Substitutions in a minibinder against a Planctomycetia primase/polymerase

The target was a bifunctional DNA primase/polymerase from Planctomycetia, possibly a single domain of it.

Target sequence: MSKTSYAAAKQFLKSGISVTAGNGKIPALSPIPYRSRYATDTELRDWFLRNDYTLMLVCGHLSDLTVLDADSVAAETFIAEHAWTSQIAQTPSGGKHYYFRFADVRNHVNVNGIRMDVRSEGGVVVAPPSAGYRWIMKGARGTLLDVLPQPQPVQRYKAPELPDDALIDRTRKYLAKLPPAIAGQGGHRICYRAACVVADRIGHLTIEQMIHVMQEWNSRCEPEWSHKELEHKLNDALRR

Starting binder: GLSSKKDKELMKEFKKVVKENKGAEPMDLLIKIVPIAEKSEDTDEFLDYIKQEYKDAGDERMARIFSNVQKILALQR

All structures and outcomes here were computed, and no affinity was measured.

1. The first mutant was I31T. In helix 2 of the binder, I31 lay against the target's I88, K96 and M137. Under I31T, binding was predicted to be worse, and the starting design remained the running best. The mutant could not be placed reliably on the target. Threonine, smaller and more polar, probably covered this largely nonpolar patch less well.

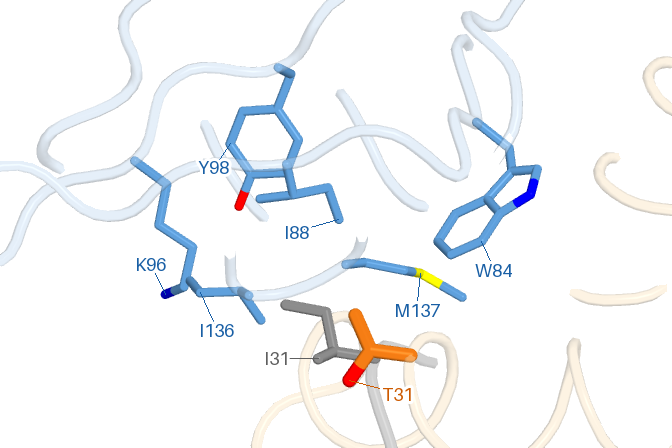
I31T near target I88, K96 and M137, with the old side chain gray, the new one orange and target residues blue. Each close-up shows one of several predicted models, with close polar atoms joined by dashes; the description keeps to bonds found in a majority of the models.

2. I31M/P35W/V69Y changed I31 again, along with P35, which touched target M137, and V69 in helix 4, which touched target W84. The modelled grip loosened greatly, and no dependable binding mode emerged. The larger side chains may have crowded the interface, but their effects could not be separated.

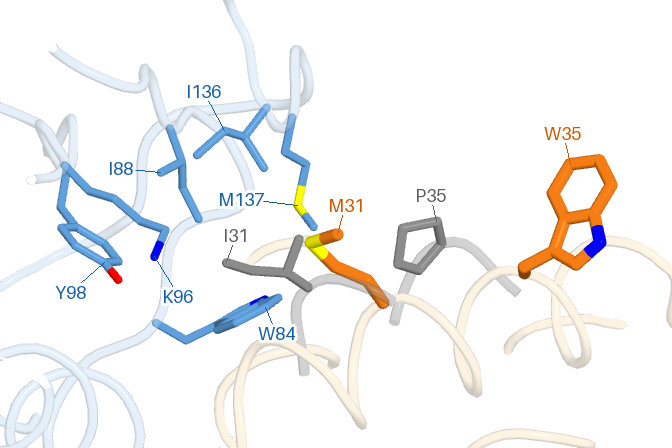
I31M and P35W with target W84, I88, K96 and M137.

3. I31Q put an amide in place of the isoleucine facing target I88, K96 and M137. Predicted binding after I31Q was much weaker, and the binder's placement was uncertain. Together with I31T, this suggested that the patch tolerated polar groups poorly.

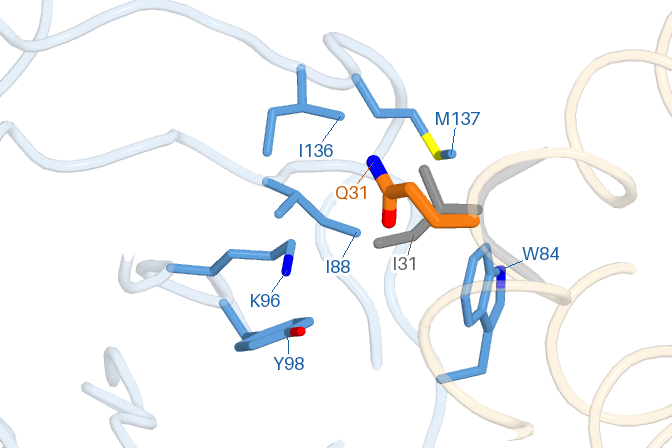
I31Q laid onto the earlier design's pose, near target I88, K96 and M137.

4. I33T changed a helix 2 residue that had no lasting contact with the target. The variant's computed affinity came out ahead, and it became the running best. T33 also stayed clear of the target, while binder D28 lost its salt bridge to target K96. The contacts did not explain the gain.

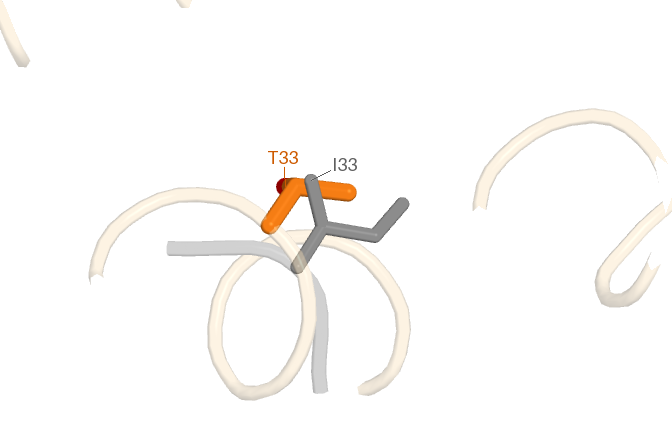
I33T, with no target residue close enough to be drawn.

5. I65L/L73V/Q76K altered helix 4. In the running best, I65 rested on target A80 and E81, L73 grazed W84, and Q76 hydrogen-bonded to the backbone of R141. Together the substitutions sharply weakened predicted affinity, leaving no trustworthy complex. A lysine near target R141 might have been repelled, though either reshaped hydrophobic side chain could also have been responsible.

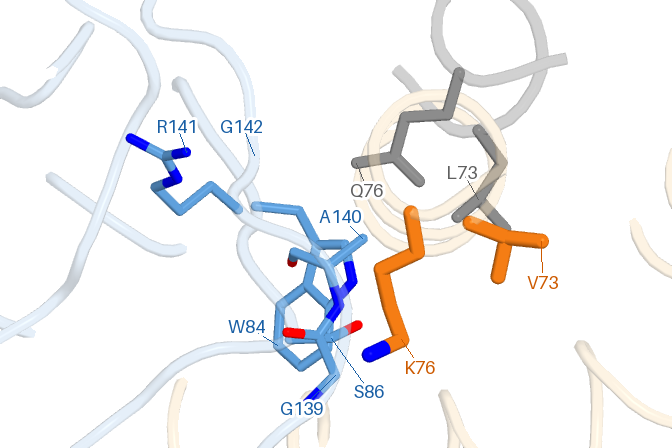
Q76K and L73V laid onto the earlier design's pose, near target W84, R141 and G142.

6. R61Y replaced the helix 4 arginine that formed a salt bridge with target E81. With R61Y in place, the binder appeared in the model to roughly match the running best, which was retained. Y61 hydrogen-bonded to E81 and lay against it, plausibly making up for the lost charge pair.

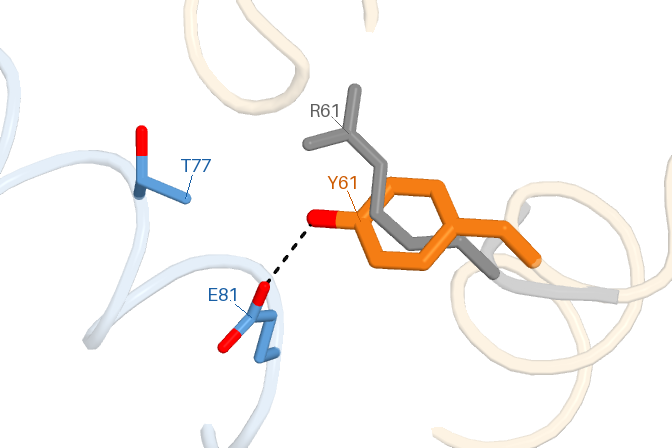
R61Y beside target T77 and E81.

7. I65K introduced a charge where isoleucine had covered target A80 and E81. Under I65K, predicted binding was far worse, with no well-defined position for the binder. Although lysine can pair with glutamate, this site probably needed a nonpolar side chain against A80 and the carbon stem of E81.

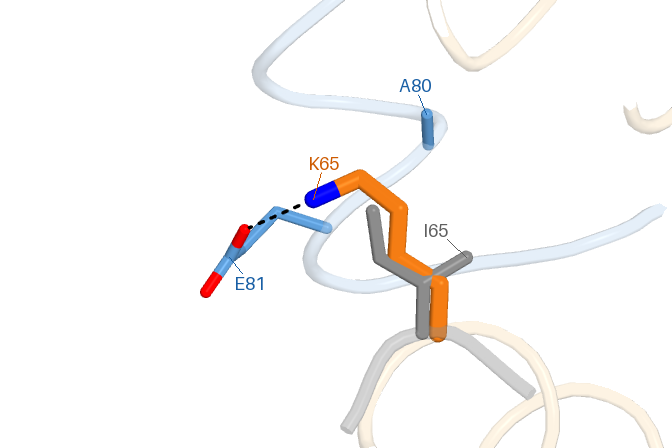
I65K beside target A80 and E81.

8. In E25Q/I31T/L73F, the original loop residue E25 touched target V73, I31 now touched I88 and M137, and L73 brushed W84. The variant's predicted grip loosened markedly. Q25 and F73 kept their predecessors' contacts, but T31 reached only M137. Binder D28 regained its salt bridge to K96, while V69 left W84 and Q76 lost its bond to R141. I31T was a likely contributor, given its earlier effect alone.

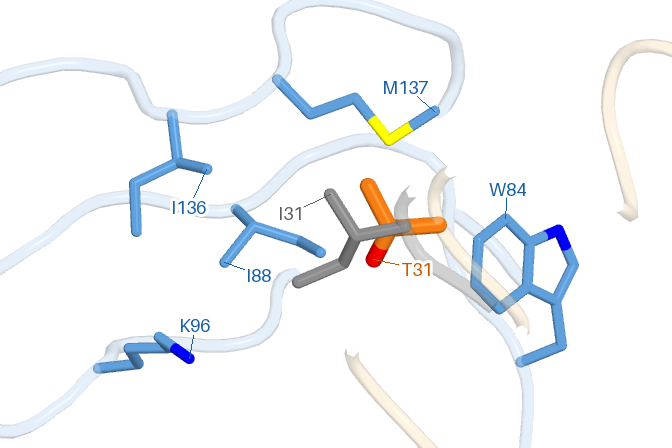
I31T with target W84, I88, K96 and M137.

9. L30I/R61W/V69T changed L30, which sat on target A80 and W84, R61, the partner of E81, and V69, another neighbor of W84. Computed binding was much weaker, and the complex could not be modelled with confidence. Disturbed packing around W84 and loss of the E81 salt bridge were both possible causes.

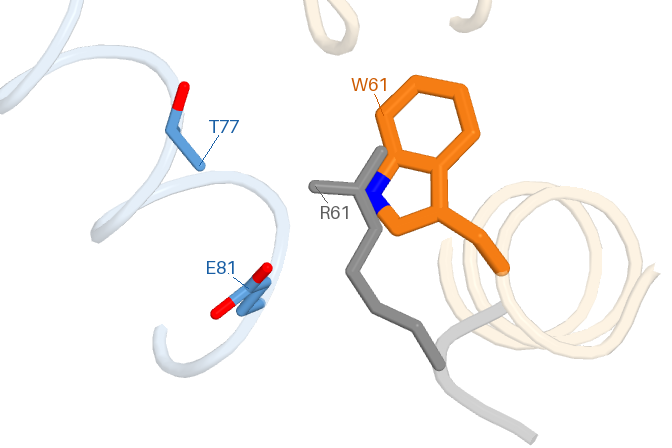
R61W near target T77 and E81.

10. I31Y/R64Q/L73I replaced I31, against target I88 and M137, and the peripheral R64 and L73, which only skimmed E81 and W84 respectively. The predicted affinity came out far behind that of the running best, without a reliable placement. Tyrosine may have been too bulky at position 31, although it was not tested alone.

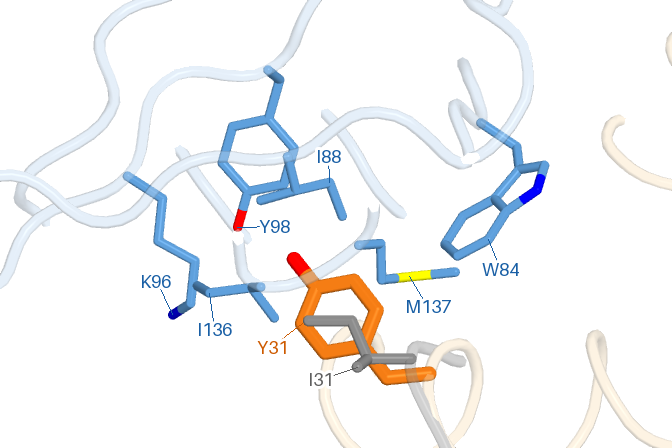
I31Y laid onto the earlier design's pose, near target I88, K96 and M137.

11. V34L lengthened a helix 2 side chain that met target W84. The substitution greatly weakened modelled affinity. L34 still touched W84 but found no new partner. Binder D28 recovered its salt bridge to K96, and Q76 lost its bond to R141. Leucine's shape may have shifted the binder without adding useful contact.

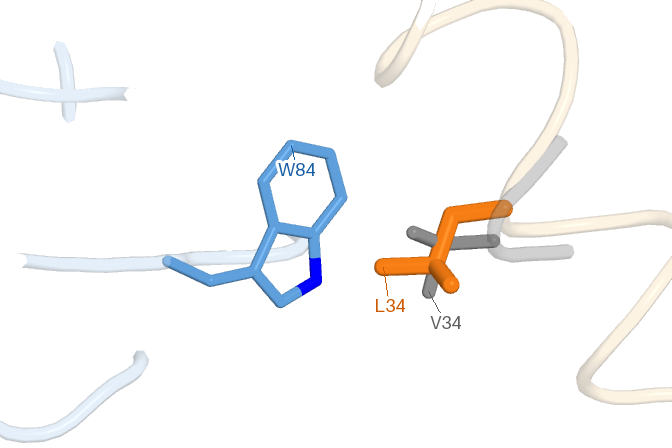
V34L beside target W84.

12. V34A shortened the same neighbor of target W84. With V34A in place, the binder was predicted to underperform the running best by a wide margin, and its position became uncertain. A methyl group probably covered too little of the indole ring.

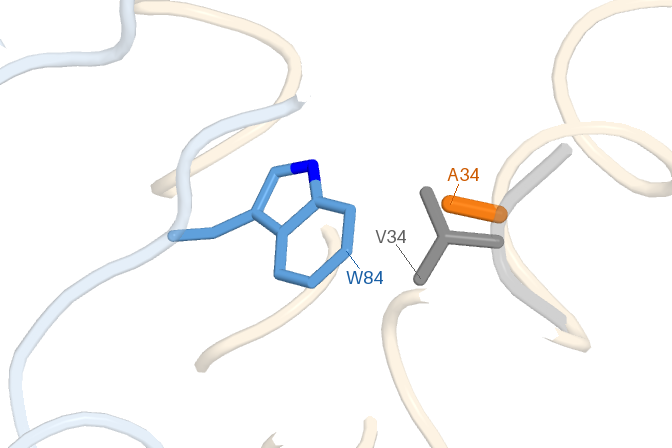
V34A laid onto the earlier design's pose, beside target W84.

13. V34W/E45Q/I72S changed V34, on target W84, E45, in helix 3 away from the interface, and I72, on target A83 and W84. Under these substitutions, predicted binding was better, and the mutant became the running best. W34 spanned W84, S86 and M137, and S72 hydrogen-bonded to the W84 backbone. Q45 made no steady contact, and binder M27 lost its contact with W84. The broad ring may have reached surface that leucine and alanine could not, but the gain could not be assigned to one substitution.

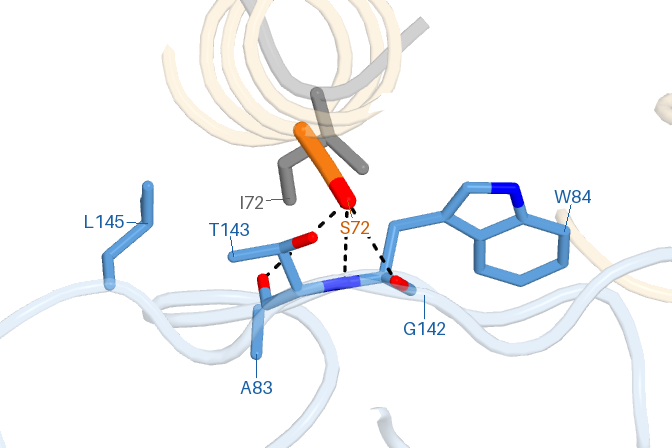
I72S with target A83, W84, G142, T143 and L145.

14. S40A/Y49E/Q76N combined changes at S40 and Y49, neither in steady contact with the target, with a shortening of Q76, which bonded to the backbone of target R141. The modelled grip neither tightened nor loosened appreciably, so the running best stood. N76 kept that bond, touched G142, and hydrogen-bonded to the backbone and side chain of T143. A40 and E49 remained off the interface. Either the added bonds were worth little or the other substitutions offset them.

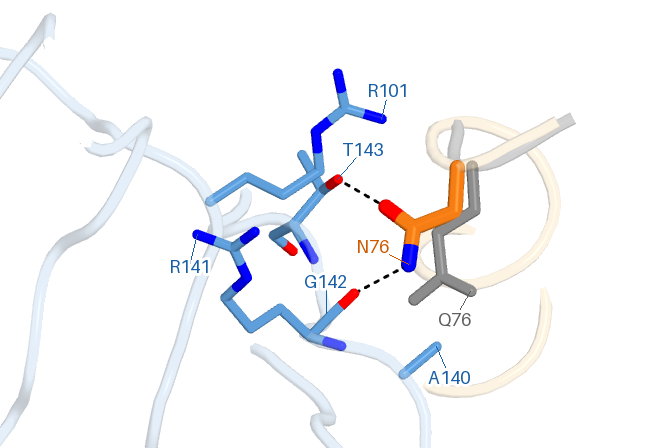
Q76N with target R141, G142 and T143.

15. T43I/R61Y/Q76N changed the noncontacting T43 in helix 3, R61, paired with target E81, and Q76, bonded to target R141. Predicted binding was stronger, and this mutant became the running best. Y61 and N76 repeated their earlier contacts with E81 and the R141–T143 loop, while I43 stayed off the target. Binder M27 and S72 now also lay against W84. Neither R61Y nor Q76N had brought a gain in its earlier setting, so the benefit may have depended on the combination or on T43I.

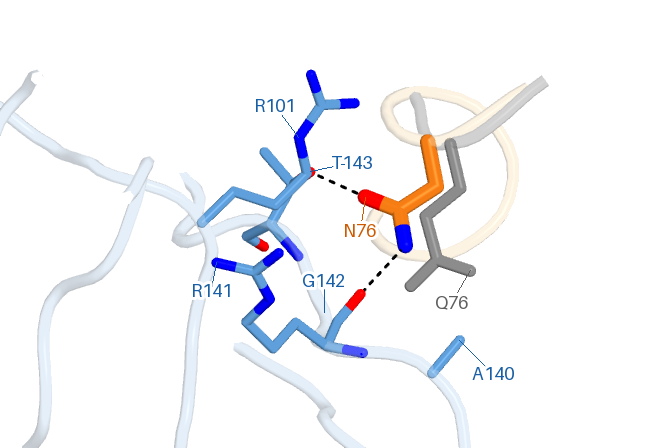
Q76N beside target R101 and the A140–T143 loop.

16. V69H put an imidazole where valine had met target W84. Its computed affinity came out behind that of the running best. H69 still touched W84, binder I31 and L73 closed onto that residue, and S72 reached A83, but P35 lost M137. The larger, more polar ring probably rearranged the packing, and the added contacts did not compensate.

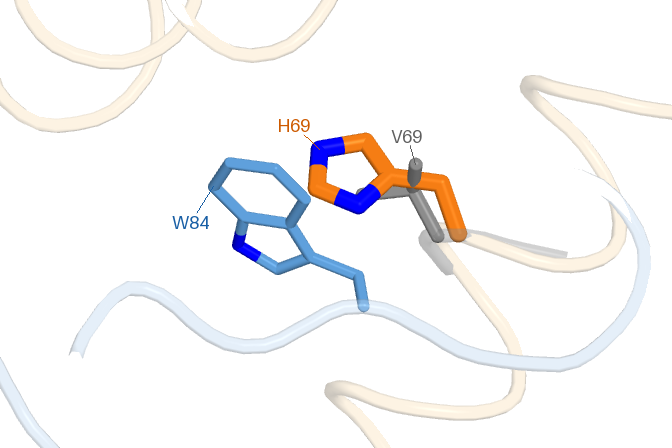
V69H beside target W84.

17. L73Q replaced a leucine at the fringe of target W84. It left predicted affinity essentially as it was, and was not carried forward. Q73 lay more fully against W84, while binder L30 lost A80. This edge position seemed able to accommodate a polar side chain.

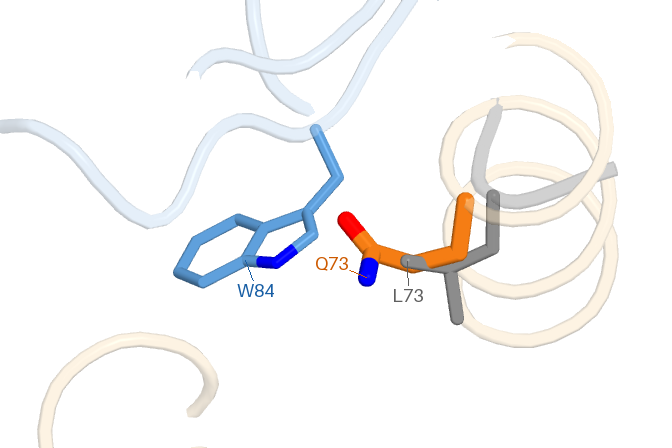
L73Q beside target W84.

18. P26L/I31T/Y61H changed P26, lightly touching target T77 and A80, I31, on I88, K96 and M137, and Y61, hydrogen-bonded to E81. With these in place, the binder appeared in the prediction to fall far short of the running best, and no credible complex was found. I31T was again a suspect, though the other substitutions may have contributed.

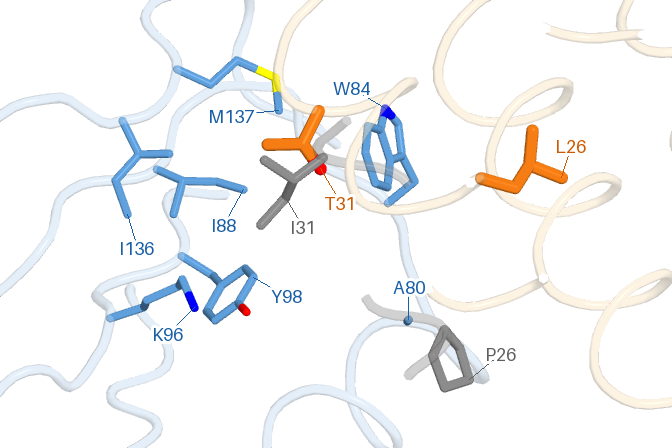
I31T and P26L with target A80, W84, I88, K96 and M137.

The best design overall was mutant 15, which carried I33T/V34W/T43I/E45Q/R61Y/I72S/Q76N relative to the start. Its interface was modelled with confidence, and its predicted binding was far better than that of the starting design.

Final binder: GLSSKKDKELMKEFKKVVKENKGAEPMDLLIKTWPIAEKSEDIDQFLDYIKQEYKDAGDEYMARIFSNVQKSLALNR

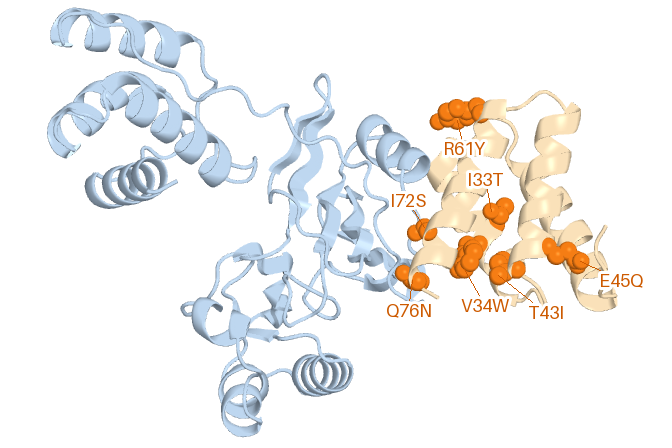
The final complex, with the target pale blue, the binder pale orange and side chains that differ from the start as orange spheres.

The predictions favored nonpolar packing around target W84 and the neighboring A80, I88 and M137, supplied by binder M27, L30, I31, W34, P35, I65 and V69. Single substitutions supported keeping the branched hydrophobic side chains at 31, 65 and 69. At 34, the favored design had a broad aromatic ring reaching from W84 to M137, although tryptophan was tested only in combination.

Around that core, the predictions favored a design with hydrogen-bonding side chains. Either arginine or tyrosine at 61 served target E81, N68 bonded to the E81 backbone, and the short S72 and N76 engaged the backbone of W84 and the R141–T143 loop. Position 73 tolerated glutamine, and the salt bridge from binder D28 to target K96 appeared dispensable. The predictions argued against polar residues at 31, lysine at 65, histidine at 69, and alanine or leucine at 34.